Designing a minibinder against a Stigmatella DUF1795 domain

This site on the DUF1795 domain-containing protein from Stigmatella asks a binder to satisfy several kinds of chemistry at once. An exposed strand offers backbone hydrogen bonds, hydrophobic side chains lie beside charges of both signs, and a flanking loop is rich in glycine and serine. All structures and binding effects here are computed, not measured.

Target sequence: MHIECSLLARGYRADFRFTLVEANRLVDLEVGIGLADGSQRLATSTAGYIPVKDIVRFARYFEDHLSSLERNPDAQSEVFVPLELNFQLQAMEGEARAGGEGEFTLRVMVNVTGTGSPSGSVYVGCEGVIDAAHVRDFTTRLHELASQFAADGRR

Starting binder, 67 residues: MSLRDLPFKIRVEKDGKLFTALAPIGDILAVEASDGRFYVLKDGELREISREEAEEIIEEYERRLRQ

Backbone model:
């Protein structure tokens, strides 16, 4: 059982596939980055045993960034780095209005470090503009996912 | 698709350094660092190349796109 949600930016997309694992508190996550029309994937990475509360933390990262943009178009959030290190992303400068309109620069990087590579981590990803309204919808979807995984786990 | 025509940048990051992709050819990716130096990424490793080599890779990639 898995649920997929996506960030659809201008020309590129990041796909997040969550799979419920043991105990309704942990998920596996596959992150893929590629062309917006889905015709080509550039990179993918998988991590396991991610706490469901980290999905909420991910949604709050974007909510905080959008609030910051309402006050300062040069706002730049810290790099979001999950403990599992399968991806990183950074929300950067842009414009967000209380009415939900706006856009900002988003960089999404997927860990592509090769098996057996001695040279440390390498990330490949995309950087470009994403609509603020779409990101708000994405955060709503993440909150719904976290609730669904918590409910399914109590069964 | 030509990377120049995309409304976004393809990026590589290694050891805190950020690079912009110029051309993918097979299993390598030519990239440019912010200081203007050029590299190829293969199997998680970056190797510095000359501007002339990078231009050859870009031209080959663009020729392949036209076919």
């Amino acid at each position: 059982m898995h649920i997929e949600c996506s960030l659809l930016a201008r020309g590129y997309r990041a796909d997040f596939r969550f799979t419920l694992v043991e105990a309704n508190r942990l998920v596996d996550l596959e992150v893929g980055i590629g062309l917006a029309d889905g015709s080509q994937r550039l990179a993918t990475s998988t991590a396991g045993y991610i706490p469901v509360k980290d999905i909420v933390r991910f949604a709050r990262y974007f909510e905080d960034h959008l609030s910051s943009l309402e006050r300062n178009p040069d706002a730049q959030s810290e790099v979001f780095v999950p403990l599992e290190l399968n991806f990183q992303l950074q929300a950067m400068e842009g414009e967000a209005r209380a009415g939900g309109e706006g856009e900002f620069t988003l960089r999404v990087m997927v860990n592509v470090t090769g098996t057996g590579s001695p040279s440390g981590s390498v990330y490949v990803g995309c950087e470009g503009v994403i609509d603020a309204a779409h990101v708000r919808d994405f955060t709503t979807r993440l909150h719904e996912l976290a609730s669904q995984f918590a409910a399914d786990g109590r069964r | 698709m030509s990377l120049r025509d995309l409304p976004f940048k393809i990026r590589v990051e290694k050891d805190g350094k950020l690079f912009t992709a110029l051309a993918p050819i097979g299993d390598i990716l030519a990239v440019e660092a912010s200081d203007g130096r050029f590299y190829v990424l293969k199997d998680g490793e970056l190797r510095e190349i000359s501007r002339e080599e990078a231009e050859e890779i870009i031209e080959e990639y663009e020729r392949r796109l036209r076919q």

The binder's first strand pairs with the target's backbone from Tyr123 to Glu127. Every mutation is in the binder and is made on the working design, the best so far.

1. K9Q/R11Q/D43Y. Binder Lys9 pairs with target Glu127, while Arg11 salt-bridges to it, packs on Met109 and sits near the like-charged Arg107. Asp43 has no lasting contact. With these mutations, the predicted complex is weaker. The backbone bonds survive, Gln11 hydrogen-bonds to target Arg107 and Glu127, and Tyr43 grazes Gly114. Losing the salt bridge may cost more than relieving the repulsion gains, though no mutation is isolated.

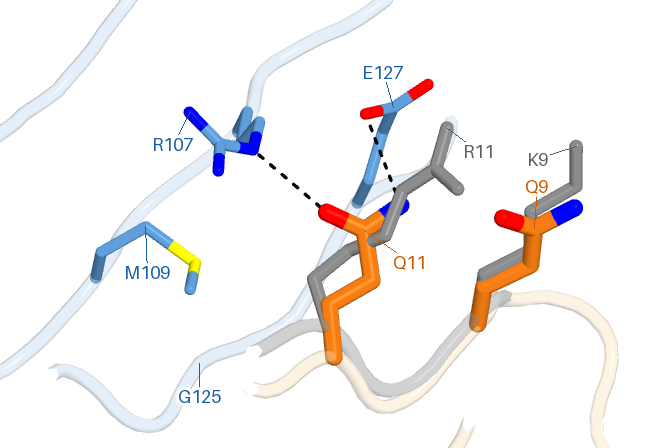
R11Q and K9Q beside target Arg107, Met109 and Glu127, with old side chains gray, new ones orange and target residues blue. Only one of the repeated predictions is pictured each time, with dashes for its possible hydrogen bonds; the text counts only contacts that most of the models share.

2. I10T/R11L/L41K. Binder Ile10 rests on target Leu42, Arg11 bridges to Glu127, and Leu41 lies against Val122. The variant is expected to bind far less strongly than the working design. It finds no reliable docking arrangement, so its contacts cannot be read. Making two hydrophobic positions polar while removing a salt bridge is a plausible cause.

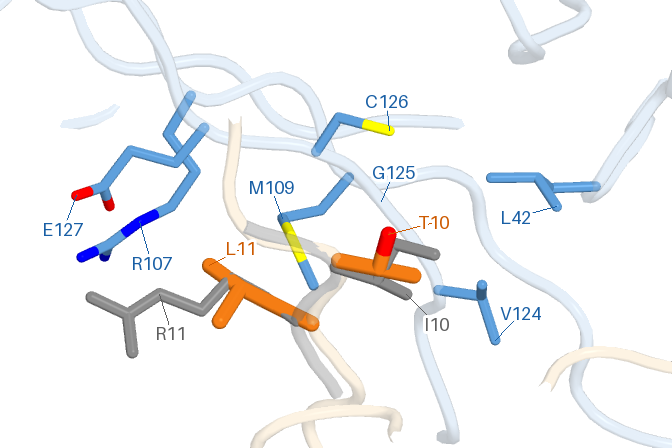
R11L and I10T with target Leu42, Met109 and Glu127.

3. F8L. Binder Phe8, in the loop before the first strand, nestles against target Gly11, Tyr12, Leu35 and Cys126. The computed verdict is weakened binding. Leu8 keeps the other contacts but misses Leu35, suggesting that hydrophobicity cannot replace the ring's reach.

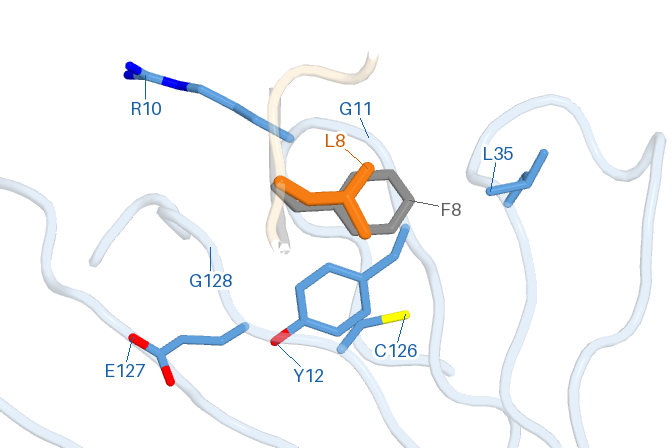
F8L among target Gly11, Tyr12, Leu35 and Cys126.

4. F8R/K9I/E45M. Binder Phe8 occupies that hydrophobic patch, Lys9 pairs with target Glu127, and Glu45 has no persistent partner. Following these mutations, predicted binding is greatly reduced, and no trustworthy complex emerges. A charge on the Phe8 patch is a reasonable suspect, but the other mutations may contribute.

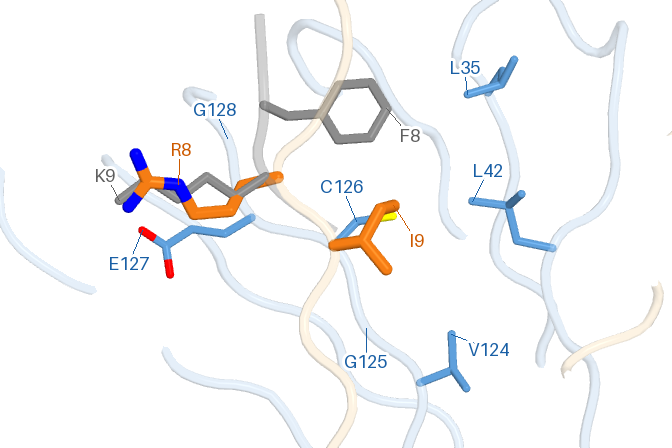
F8R and K9I near target Leu35, Cys126 and Glu127.

5. P7D. Binder Pro7 packs against target Gly11. Predicted affinity is compromised. Asp7 only brushes target Arg10 and forms no salt bridge. The mutation probably gives up both a small packing surface and the rigidity that proline lends the loop carrying Phe8.

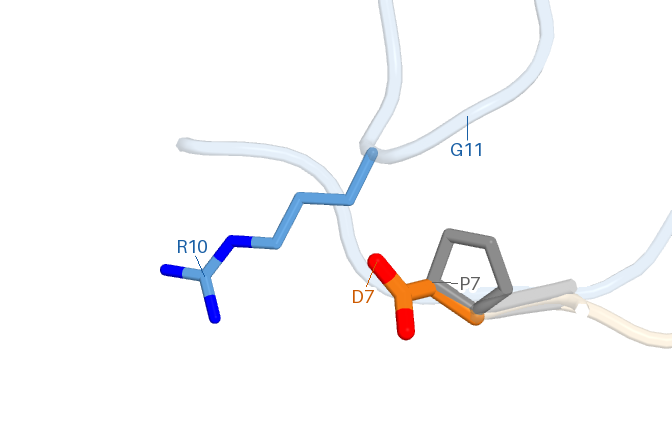
P7D beside target Arg10 and Gly11.

6. F8V. This again replaces the binder ring that spans target Gly11, Tyr12, Leu35 and Cys126. With valine introduced, the modelled complex is much weaker. Val8 touches the same residues as Leu8, so the contacts alone do not explain the larger loss. Presumably the smaller, branched side chain fills the space less well.

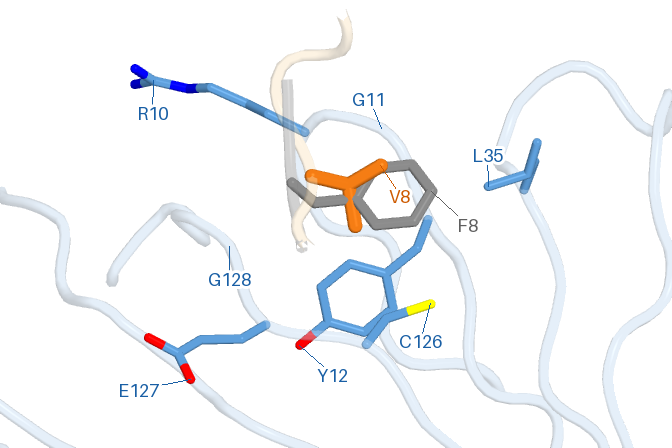
F8V with target Gly11, Tyr12, Leu35 and Cys126.

7. F8D. A carboxylate takes the place of the binder ring lying against target Tyr12, Leu35 and Cys126. This variant is predicted to bind far less strongly. The binder shifts, Asp8 packs only on target Gly128, and binder Arg11 no longer packs on Glu127. A short, charged group seems unable to settle on this nonpolar surface.

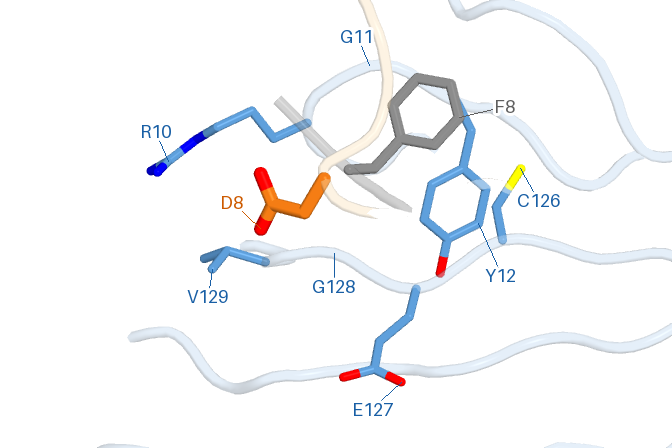
F8D with target Tyr12, Cys126, Glu127 and Gly128.

8. K14S. Binder Lys14, on the first strand, leans on target Val122. The prediction is improved binding, and this becomes the working design. Ser14 keeps that contact and hydrogen-bonds to the backbone of target Ser121. Binder Gly44 now pairs with target Gly114, while Glu45 packs on Gly116 and bonds to the Ser117 backbone. The shorter side chain may let the target's loop draw closer.

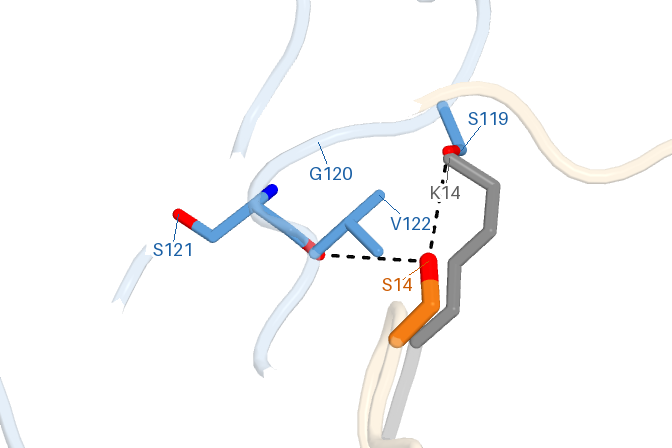
K14S beside target Ser121 and Val122.

9. V12L/L18Y/E45K. Binder Val12 skims target Met109 and Val122 through Val124, Leu18 packs on Arg107, and Glu45 holds Gly116 and Ser117. Following these mutations, computed binding is reduced. Leu12 packs on target Val122 and Val124, Tyr18 stays on Arg107, and Lys45 bonds to the Thr115 backbone instead. These contacts offer no clear explanation for the loss.

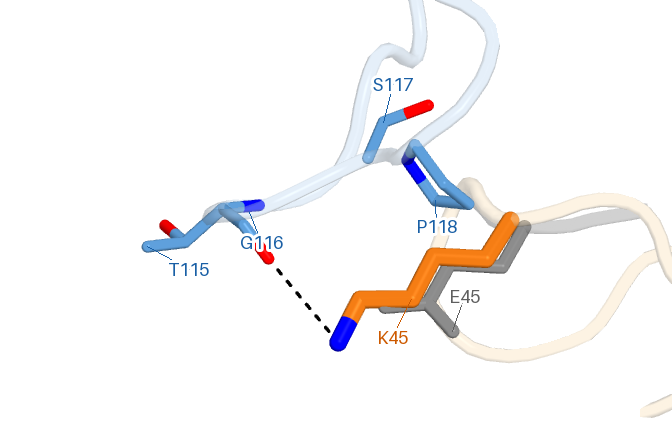
E45K along the target loop from Thr115 to Pro118.

10. P24L. Binder Pro24, in the second strand, makes no sustained contact with the target. Predicted affinity improves, and P24L joins K14S in the working design. Leu24 only grazes target Gln40 and Leu42, which hardly accounts for the gain. Restoring a backbone NH may help the binder's own strand.

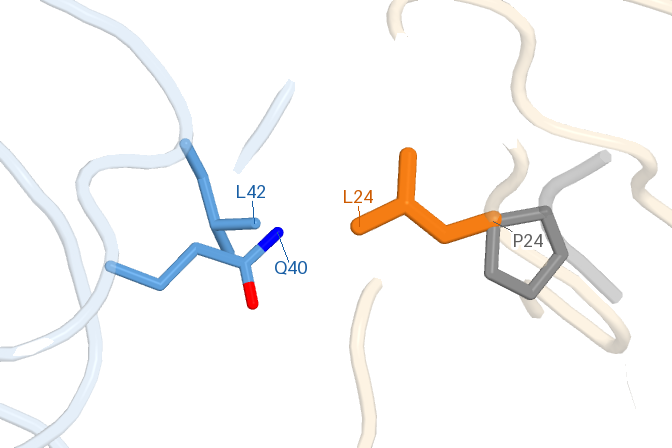
P24L near target Gln40 and Leu42.

11. E13L/L41S/E45K. Binder Glu13 pairs through its backbone with target Tyr123, Leu41 packs on Val122, and Glu45 contacts Gly116 and Ser117. With these mutations, the predicted complex is tighter, and all three are carried forward. Leu13 keeps the pairing and adds packing on target Met109. Ser41 skims Val122 and Val124, binder Leu29 now reaches Val124, and Lys45 bonds to the Thr115 backbone while touching Ser117. Covering methionine with leucine makes chemical sense, but the credit belongs to the set; E45K also appeared in the less favorable design 9.

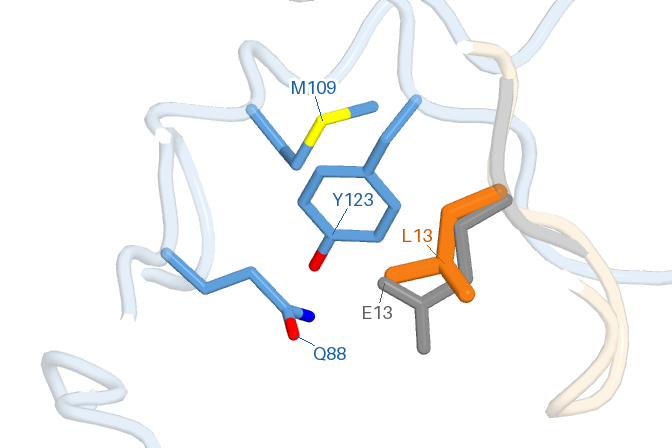
E13L with target Gln88, Met109 and Tyr123.

12. F8Y/L29F/G44E. Binder Phe8 sits in its patch, Leu29 touches target Val124, and Gly44 pairs with Gly114. The variant is expected to bind much less strongly than the working design. Tyr8 misses target Leu35, Phe29 stays on Val124, and Glu44 contacts Thr113, Gly114 and Val122. Binder Leu13 moves from Met109 to Tyr123, and Ser14 loses its contacts as Asp15 takes over bonding to target Ser121. The added bulk may disturb the fit along the strand.

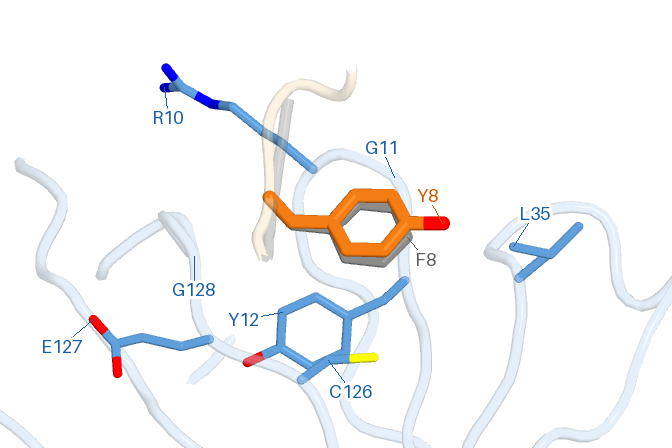
F8Y among target Gly11, Tyr12, Leu35 and Cys126.

13. P7S/R11N/L13F. Binder Pro7 now lightly touches target Arg10 and Gly11, Arg11 bridges to Glu127, and both Arg11 and Leu13 cover Met109. The computed verdict is sharply weakened binding. Ser7 has no lasting contact, Asn11 retains only its backbone bond to target Gly125, and binder Leu18 leaves Arg107. Phe13 packs on Met109 and Tyr123, and binder Gly26 bonds to target Gln40, but these apparently cannot offset the losses.

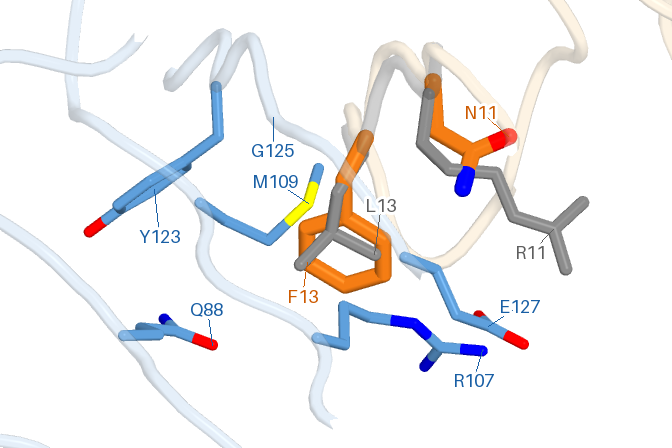
R11N and L13F with target Arg107, Met109, Tyr123 and Glu127.

14. K9P. Binder Lys9 contributes backbone pairing with target Glu127. Following this mutation, predicted binding is reduced. Pro9 packs on target Cys126 and keeps a backbone bond to Glu127, necessarily through its carbonyl. Binder Arg11, however, moves away from Arg107 and stops packing on Glu127. Proline's constrained backbone and missing NH probably suit this strand poorly.

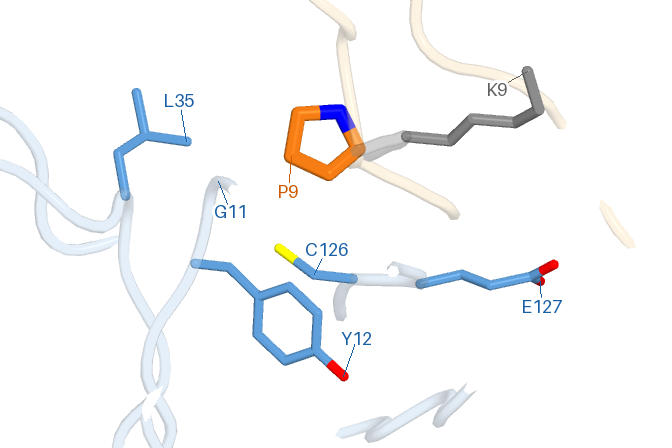
K9P beside target Cys126 and Glu127.

15. R11W/V12R/S41Y. Binder Arg11 bonds to target Gly125 and Glu127, while Val12 and Ser41 lie lightly against Val122 and Val124. Predicted affinity is severely compromised, and the binder changes position. Trp11 spreads over target Arg107 and Met109 and pairs with Tyr123 instead of Gly125, Arg12 packs on Val122, and Tyr41 on Val112 and Val124. Binder Phe8 leaves Gly11 and Tyr12, and Lys9 loses Glu127. The strand appears to slip out of register, perhaps to accommodate the larger side chains.

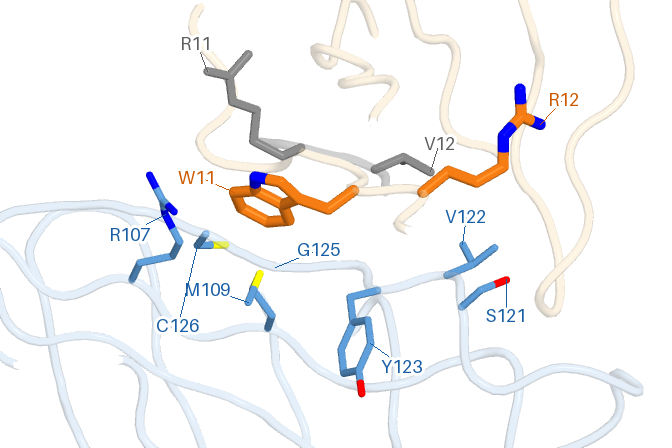
R11W and V12R, with the old binder laid onto the new pose, near target Arg107, Met109, Val122 and Tyr123.

16. K9E/I10L/L18K. Binder Lys9 pairs with target Glu127, Ile10 rests on Leu42, and Leu18 on Arg107. With these mutations, the complex is predicted to be far weaker, and no dependable binding geometry is found. Repulsion is plausible, since Glu9 would lie near target Glu127 and Lys18 near Arg107, but the individual effects are unresolved.

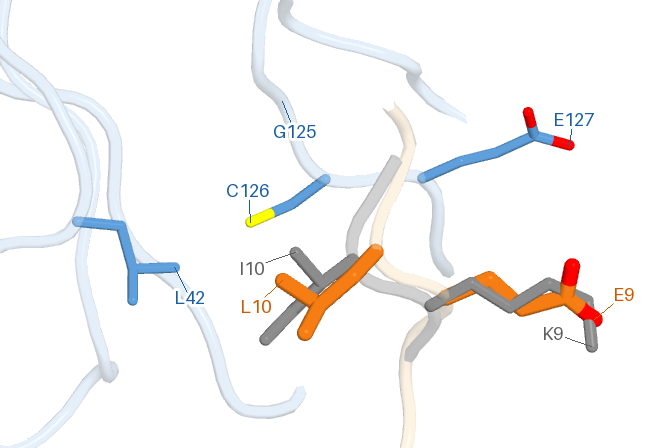
K9E and I10L with target Leu42, Cys126 and Glu127.

The best overall is design 11, carrying E13L/K14S/P24L/L41S/E45K. Its predicted binding is far better than that of the starting binder, and its interface is modelled with confidence.

Final sequence: MSLRDLPFKIRVLSDGKLFTALALIGDILAVEASDGRFYVSKDGKLREISREEAEEIIEEYERRLRQ

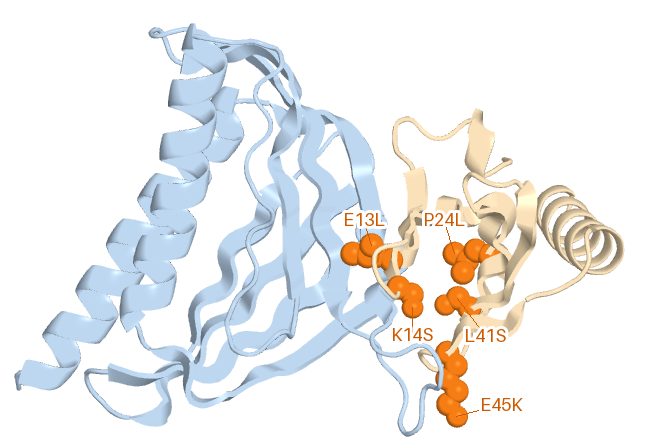
The whole final complex, with the target pale blue, the binder pale orange and side chains that differ from the start as orange spheres.

The predictions favor a binder strand held in register, with positions 9, 11 and 13 pairing with target Glu127, Gly125 and Tyr123. The clearest side-chain preference is phenylalanine at position 8, reaching target Leu35 as well as Gly11, Tyr12 and Cys126, with proline before it. Single mutations also support a small hydrogen-bonding serine at 14 and leucine over proline at 24.

Evidence from combined mutations is less direct. It favors arginine at 11 for target Glu127, and aliphatic side chains at 10, 13, 18 and 29 against target Leu42, Met109, Arg107 and Val124, respectively. The best design also has a small residue at 41, and meets the target loop's backbone with Gly44 and Lys45. The predictions argue against smaller or charged residues at 8, aspartate at 7 and proline at 9, and more tentatively against like charges facing each other or bulk that displaces the paired strand.